# Substitutions in a minibinder for general stress protein 69

The target is general stress protein 69, a bacterial protein; the sequence here may cover one domain of it.

Target sequence: MKFRAFGKTQWQISAVSMGCWNIGGQWGEVAEDVAIDTIHAAFDMGVNLFDTADSYGMGRSESLVGKALKDRRDKVHIATKVGNWGRKLNAPLSFASVYHVVNCCHASLHRLQTDYIDFYQCHIPSPDNTEIFLEAFDMLEKEGKIRAWGISTNDVAAVRAFNRDGRCSGCQINYSILNRTPEKDILPYCQQNNIGVLLRGPIGQGLLAGKFTAETRFDDSVREAWNDGKAREKFLKNLAKVEQLRFLEKPGRALVQAALQFTLAHPAVTCPIPGMKNPDQARSNAAAADGELTAEELARIDQAFPPGTAV

Starting binder, 71 residues: SDDDEKKEIIKKLKKIIKDLDNIVFKIVIISHKLKKSGRYKLSDILNWISIKLIDIILMLLGILDEVDDDD

Here is the predicted structure of the unmutated complex.
Amino acid sequence: MKFRAFGKTQWQISAVSMGCWNIGGQWGEVAEDVAIDTIHAAFDMGVNLFDTADSYGMGRSESLVGKALKDRRDKVHIATKVGNWGRKLNAPLSFASVYHVVNCCHASLHRLQTDYIDFYQCHIPSPDNTEIFLEAFDMLEKEGKIRAWGISTNDVAAVRAFNRDGRCSGCQINYSILNRTPEKDILPYCQQNNIGVLLRGPIGQGLLAGKFTAETRFDDSVREAWNDGKAREKFLKNLAKVEQLRFLEKPGRALVQAALQFTLAHPAVTCPIPGMKNPDQARSNAAAADGELTAEELARIDQAFPPGTAV
Amino acid sequence: SDDDEKKEIIKKLKKIIKDLDNIVFKIVIISHKLKKSGRYKLSDILNWISIKLIDIILMLLGILDEVDDDD
Repeated sequence: MKFRAFGKTQWQISAVSMGCWNIGGQWGEVAEDVAIDTIHAAFDMGVNLFDTADSYGMGRSESLVGKALKDRRDKVHIATKVGNWGRKLNAPLSFASVYHVVNCCHASLHRLQTDYIDFYQCHIPSPDNTEIFLEAFDMLEKEGKIRAWGISTNDVAAVRAFNRDGRCSGCQINYSILNRTPEKDILPYCQQNNIGVLLRGPIGQGLLAGKFTAETRFDDSVREAWNDGKAREKFLKNLAKVEQLRFLEKPGRALVQAALQFTLAHPAVTCPIPGMKNPDQARSNAAAADGELTAEELARIDQAFPPGTAV
Repeated sequence: SDDDEKKEIIKKLKKIIKDLDNIVFKIVIISHKLKKSGRYKLSDILNWISIKLIDIILMLLGILDEVDDDD
């Protein structure tokens, strides 16, 4: 496992880390013992950052992360988030109060079975009131309940607002071969300001695993929209574009591993945080950190998927 | 119709969740005032109650997602 500095914190973070939204049940049901075994398999591969959120599986993801990592808490970084369920209700429910954000953190600490969170994130991409989160995060940091904070967003203006005093430690960004728009503004901004970058969606909701076909149908809440209508047409177009990436498959390198290595080629990136649903996937994803794409391979990706664009 | 009944259920669930969130907000304000006045044990109890209410809100959000899963 290779390690990278997480911006201003200088934490040495595994170059591939674990996104824990899958174990919350949003991508299909994952049994508790499988979720714990998956987290342990990632840890055994040298993964030391685990990203979750209070909204994932109604708190289930945080509870499973806490249970799996309790006996090794000092050897890992736990990142989690606050605010997303206010967004789901199309209202800034109670996130108009510093004390509500602080109390959500206390609830996350309880589910995680720990006294501190390493990296705490605003889970509203463009919050109406940045001050509420900044004040709450300052209080939590002073009390030793969080060690660093930031925002999950693709909006560079939101990152600037969080970093107005140079204190935003990190940003979580959607970035992949299929979505290179962050290269225009938010990735350069984070690099220039020494902001750590975690990547969500690095395998395009599974498309970059290269295992779907024109006959594939989905039964999970995230991808079932791809079964019908205009979303199905877009899925089929993207599937055809992913076929242009087959040159990246080689003995010892799956397409999904090459997709992760693509994201690691950008100098702003600390690590992708791909989802992992079982121990084999955890081992395969973590192993991607041991390789890199060549300049020729990156140039061929640029031809099919131009920089700064999305599919 | 079933579709109208689904929309009414979603509306009622959203209102219940918003009302619970307002209760959490009020409890958190009282907890903070107690802490400022040196009543640490009472503040801790209210904070614990708020944590339990947030877990209930998350459960209700999960139910809302199940009812609203075709949107």

The site combines a target helix bearing Y99, H100, N103, A107 and R111 with nearby loops bearing M58, W85, L89 and S94. Two binder helices lie across it. All structures and effects here are unverified predictions from a structural model, not measurements. Each mutant is compared with the reference, the best design so far, and all substitutions are in the binder.

## The S94 loop and the W85 patch

The first mutant combines D21Q and I51T. D21 hydrogen bonds to target S94 and H100, while I51 rests on target H106 and A107. The pair is expected to make little difference and is not kept. Q21 gives up those bonds and leans on target L93, and T51 retains both neighbours. A new bond from binder S50 to target N103 may offset the losses.

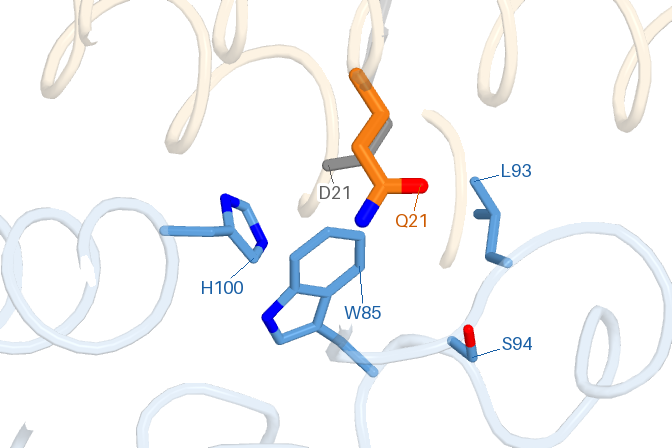
D21Q near target W85, L93, S94 and H100, with the old side chain gray, the new one orange and target residues blue. These views use one predicted model apiece and draw its polar contacts as dashes; only those that persist from model to model count as bonds in the text.

I54V, L58V and I63F come next. Binder I54 sits against target N103, C104 and A107, binder L58 against target D54, M58 and W85, and I63 has no steady partner. This mutant is expected to hurt greatly, and the model cannot place it reliably. Shortening two central hydrophobic side chains plausibly leaves the interface underfilled, though F63 may contribute.

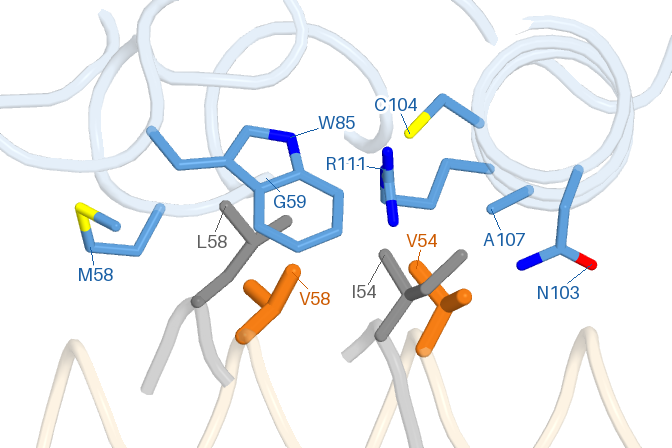
L58V and I54V with target M58, W85, N103, C104 and A107.

K18P and V28T alter helix 1, where K18 touches target L93 and V28 meets target Y99 and N103. The expected effect is neutral, so the reference stands. P18 only grazes L93, while T28, similar in shape to valine, stays on Y99 and hydrogen bonds to N103. The gain and loss may cancel.

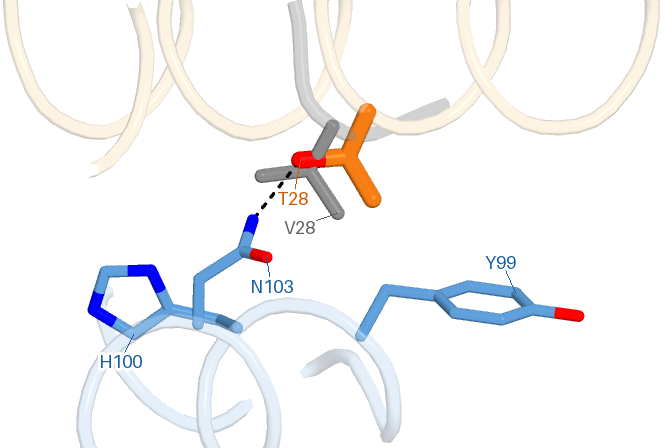
V28T beside target Y99, H100 and N103.

D21N is then joined by I63V and D65E. D21 bonds to target S94 and H100, I63 lacks a steady contact, and D65 forms a salt bridge with target K88. The combination is expected to help and becomes the reference. N21 rests on S94 and keeps the H100 bond, V63 remains unengaged, and E65 loses the bridge and brushes target Q26. Binder S50 gains a bond to target N103. A neutral amide may suit position 21 better than a charge, but no substitution is isolated.

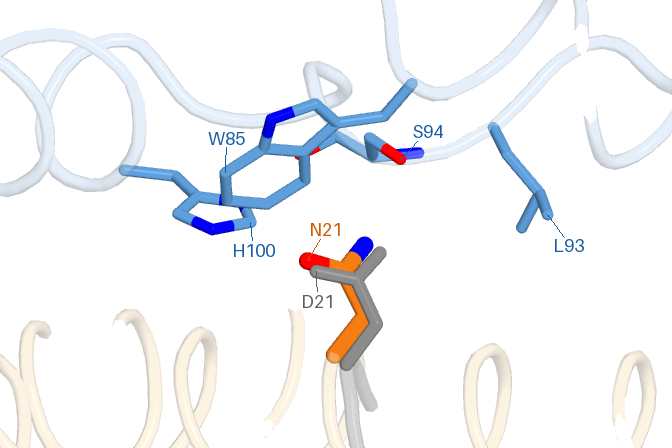
D21N with target W85, L93, S94 and H100.

In helix 2, I51L, L58A and E65S replace the residues lying on target H106 and A107, filling the space by target M58 and W85, and brushing target Q26, respectively. They are expected to hurt severely, and no dependable bound arrangement emerges. As in the earlier mutant that could not be placed, binder L58 is shortened, which suggests that its bulk matters.

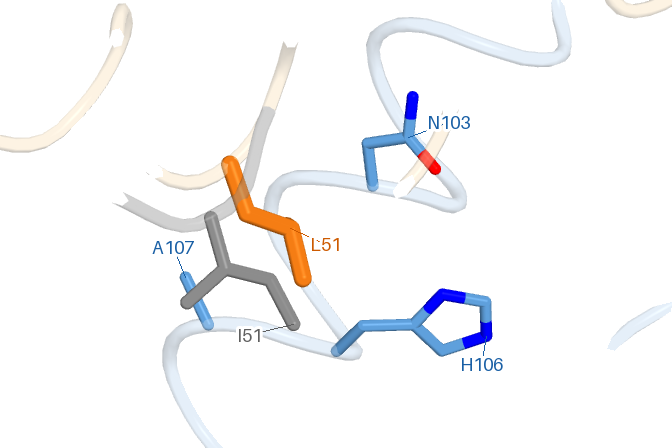
I51L next to target N103, H106 and A107.

Another mutant carries S50A, I57E and E65D. S50 bonds to target N103, I57 lies on target W85, and E65 lightly touches target Q26. It is expected to hurt, although D65 restores the salt bridge to target K88. A50 has no hydroxyl to bond with N103, and E57 puts a charge against the tryptophan ring; either could outweigh the bridge.

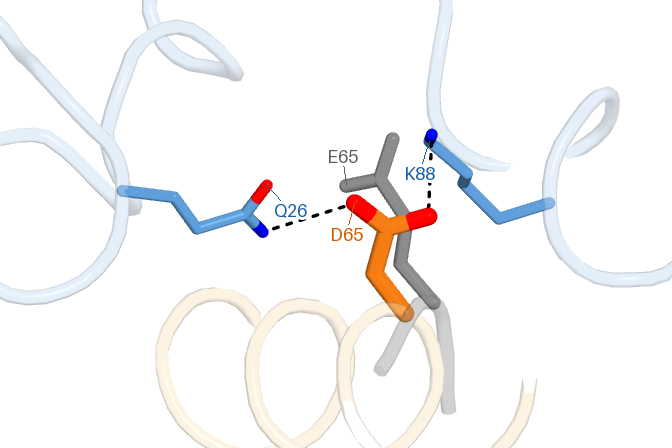
E65D with target Q26 and K88.

## The target helix from Y99 to R111

V24T and F25G change adjacent residues of helix 1. V24 has only slight contact with target H100, and F25 lies against target S97. This pair is expected to help and is carried forward. T24 settles onto H100, while G25 just reaches target A96 and H100. Elsewhere, binder N47, V63 and E65 engage target N103, W27 and Q26, although binder I17 and L61 leave target L89. Removing the large ring may let the binder seat differently, despite glycine's usual cost to a helix.

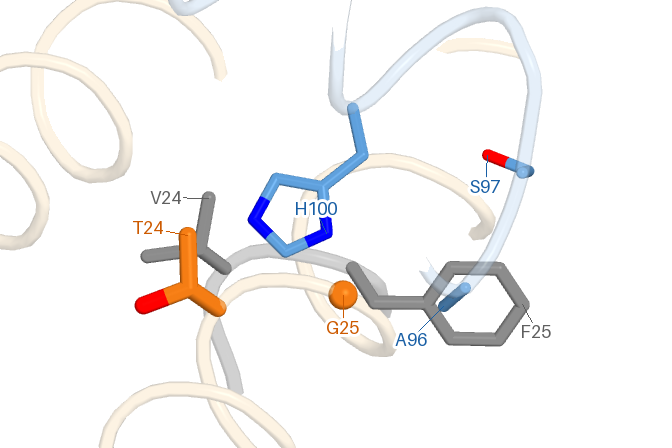
F25G and V24T near target A96, S97 and H100.

K18P returns with N21R. K18 now has no steady partner, while N21 touches target L93 and bonds to target H100 and the S94 backbone. The mutant is expected to hurt. P18 makes no lasting contact, and R21 keeps the backbone bond but loses the one to H100, which binder T24 also leaves. Arginine may be too long here; proline can strain a helix, though it appeared in a neutral mutant earlier.

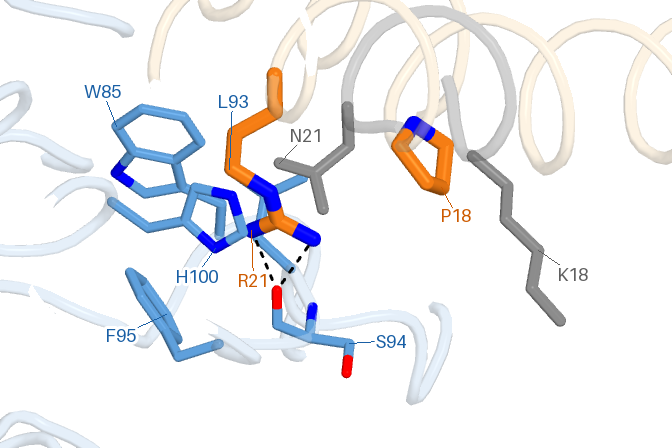
N21R and K18P with target W85, L93, S94 and H100.

V28M, I51W and D69I span both helices. V28 contacts target Y99, H100 and N103, I51 contacts target H106 and A107, and D69 pairs with target K88. Together they are expected to hurt badly. M28 keeps the same neighbours, W51 bonds to N103 but leaves A107, and I69 trades the salt bridge for contact with target S221. Binder N47 and W48 also lose partners, so the added bulk may push the binder off the target helix.

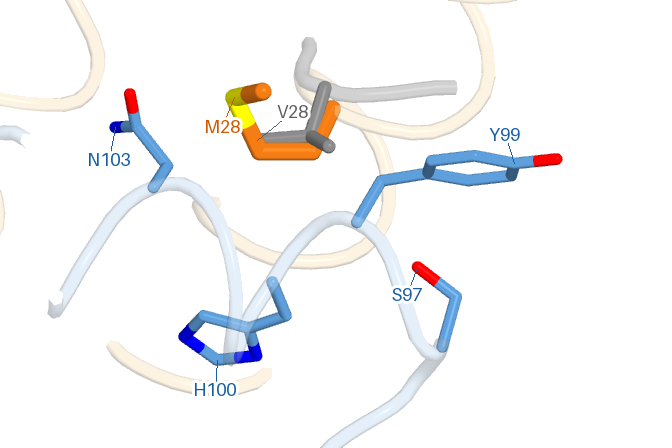
V28M among target S97, Y99, H100 and N103.

K18R, N21L and I54S follow. K18 is unengaged, N21 bonds to target S94 and H100, and binder I54 nestles against target W85, N103 and C104. The set is expected to hurt. R18 skims the target loop around L93, L21 contacts W85, S94 and H100 without hydrogen bonds, and S54 hardly reaches N103 and A107. Both lost polar anchoring and lost hydrophobic filling are plausible causes.

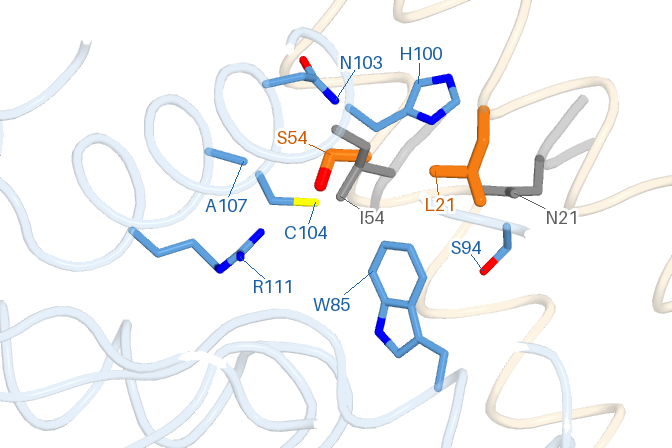
N21L and I54S with target W85, S94, H100, N103 and A107.

H32F and W48D address opposite ends of the target helix. H32 rests on target Y99 and hydrogen bonds to it, while W48 covers target H110. These substitutions are expected to hurt. F32 still touches Y99 but cannot form the bond, D48 finds no stable partner, and contacts with target Q26, W27 and K88 disappear. Aspartate probably offers too little surface to replace the tryptophan ring.

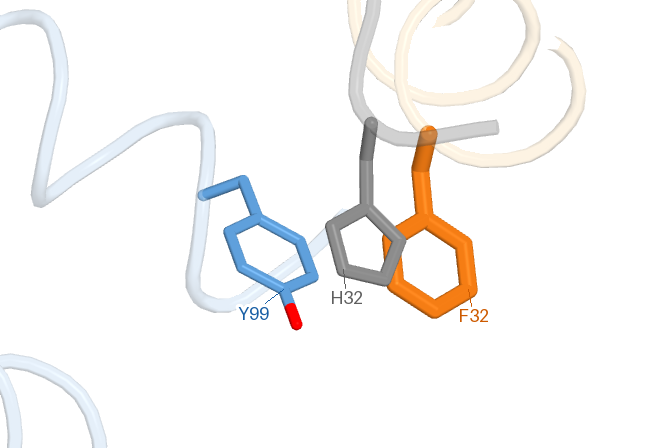
H32F against target Y99.

K18R and N21L recur, now with E66R. K18 has no steady contact, N21 bonds to target S94 and H100, and E66 grazes target Q26 and W27. This mutant is expected to hurt as well. R18 reaches target L93, R66 is unengaged, and L21 lies on W85, S94 and H100, bonding only through backbone. Because binder I54 is intact here, suspicion falls on the shared pair, most plausibly the loss of the asparagine amide.

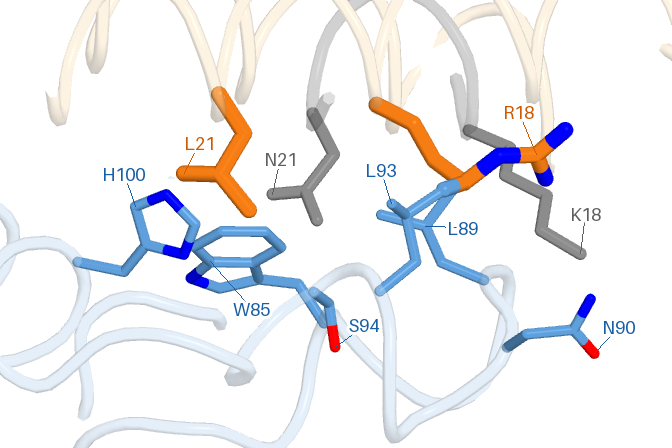
N21L and K18R near target W85, L93, S94 and H100.

V28A and I57V trim the side chains that meet target Y99, H100 and N103, and target W85, respectively. They are expected to help, giving a new reference. A28 stays on Y99 and V57 on W85, while binder K14 gains a bond to the target K88 backbone and binder L61 returns to target L89. Smaller side chains may let the helices approach this loop more closely.

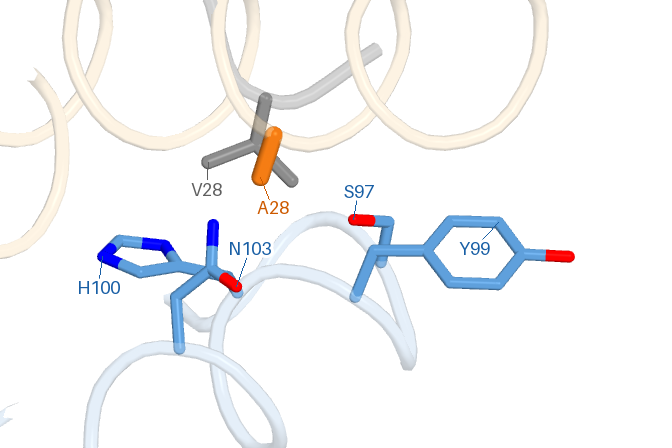
V28A with target S97, Y99, H100 and N103.

## Helix 2 and the surrounding loops

N21Q, L58K and L61V are tested together. N21 bonds to target S94 and H100, binder L58 sits on target D54, M58 and W85, and L61 touches target W85 and L89. The mutant is expected to hurt greatly. Q21 loses the H100 bond and V61 loses L89. Binder K58 forms a salt bridge with target D54 but lies close to the positive target R111. Repulsion and partial burial of a charge probably outweigh the bridge, and Q21 was part of a neutral mutant before.

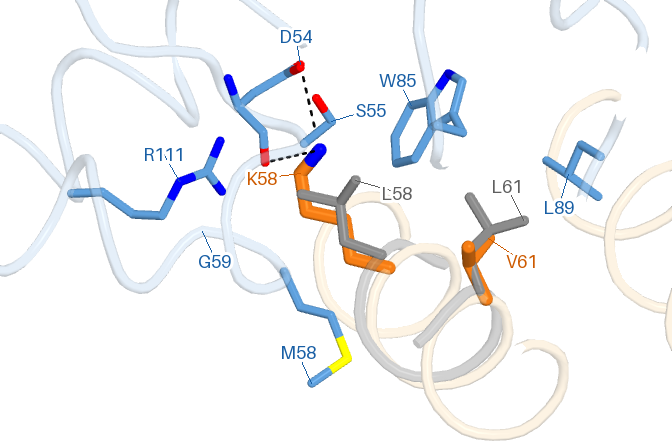
L58K and L61V with target D54, M58, W85, L89 and R111.

M59L, E65R and E66Q lie further along helix 2. Binder M59 grazes target M58, E65 rests on target K88, and E66 has no steady partner. The three are expected to help and enter the reference. L59 remains peripheral, Q66 brushes target W27, and R65 bonds to target Q26 while lying on L89. Binder K14 shifts its bonding to the backbone of target L89 and N90. Arginine's long stem and polar tip may suit this mixed surface, though its share of the gain is unknown.

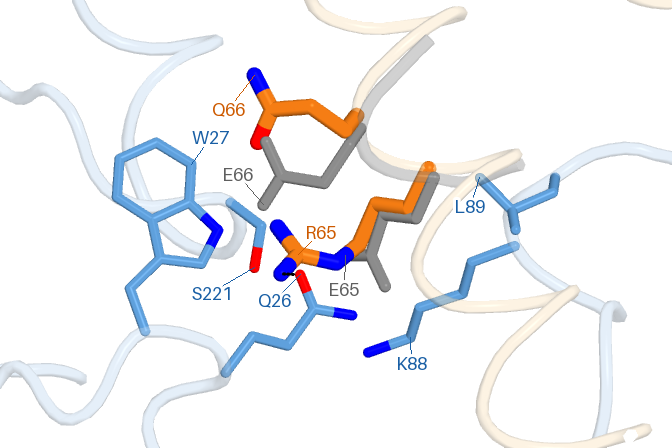
E65R and E66Q near target Q26, W27, K88 and L89.

A28R, N47H and V57I each enlarge a side chain. A28 touches target Y99 and N103, N47 bonds to target H106, and V57 lies on target W85. They are expected to hurt substantially. R28 leaves Y99, H47 touches H106 without the bond, and I57 stays on W85. Binder K14 and N21 lose bonds to the backbone of target N90 and S94, respectively. As with methionine, a long residue at 28 may displace helix 1.

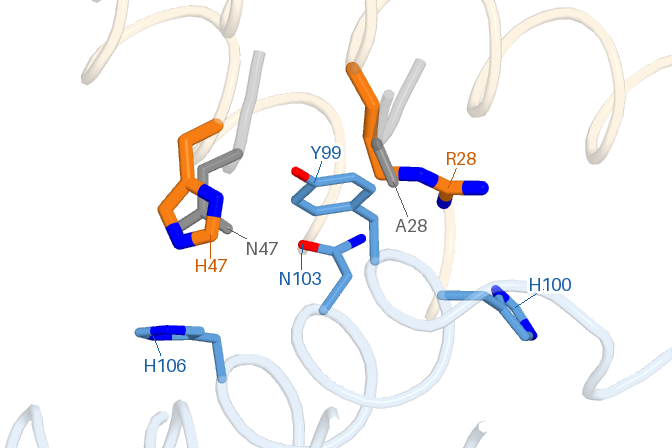
A28R and N47H with target Y99, H100, N103 and H106.

## What the target wants from a binder

The best design overall carries D21N, V24T, F25G, V28A, I57V, M59L, I63V, D65R and E66Q. It has a confidently modelled interface and is expected to improve greatly on the start.

Final binder: SDDDEKKEIIKKLKKIIKDLNNITGKIAIISHKLKKSGRYKLSDILNWISIKLIDIVLLLLGVLRQVDDDD

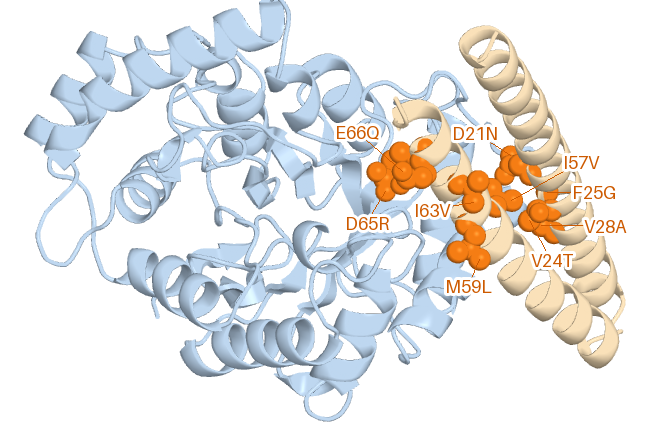
The final complex, with the target pale blue, the binder pale orange and side chains that differ from the start as orange spheres.

The predictions favor a hydrophobic core on helix 2, with binder I54 and L58 against target C104, M58 and W85, and V57 and L61 also on W85. Binder I51 and W48 cover target A107 and H110. On helix 1 they favor small residues at 25 and 28, facing the target around Y99 and H100, with H32 on Y99.

Around this core they favor polar partners: binder N21 for target H100 and the S94 backbone, K14 for the L89 and N90 backbone, N47 for H106, S50 for N103, D55 for R111, and R65 for Q26. Since substitutions came in groups, these preferences remain inferences.

The predictions argue against shortening binder I54 or L58, placing charge at 57 or 58, adding bulk at 28 or 51, and putting leucine or arginine at 21. A new salt bridge is not enough to favor a design when it comes with poorer hydrophobic packing or lost hydrogen bonds.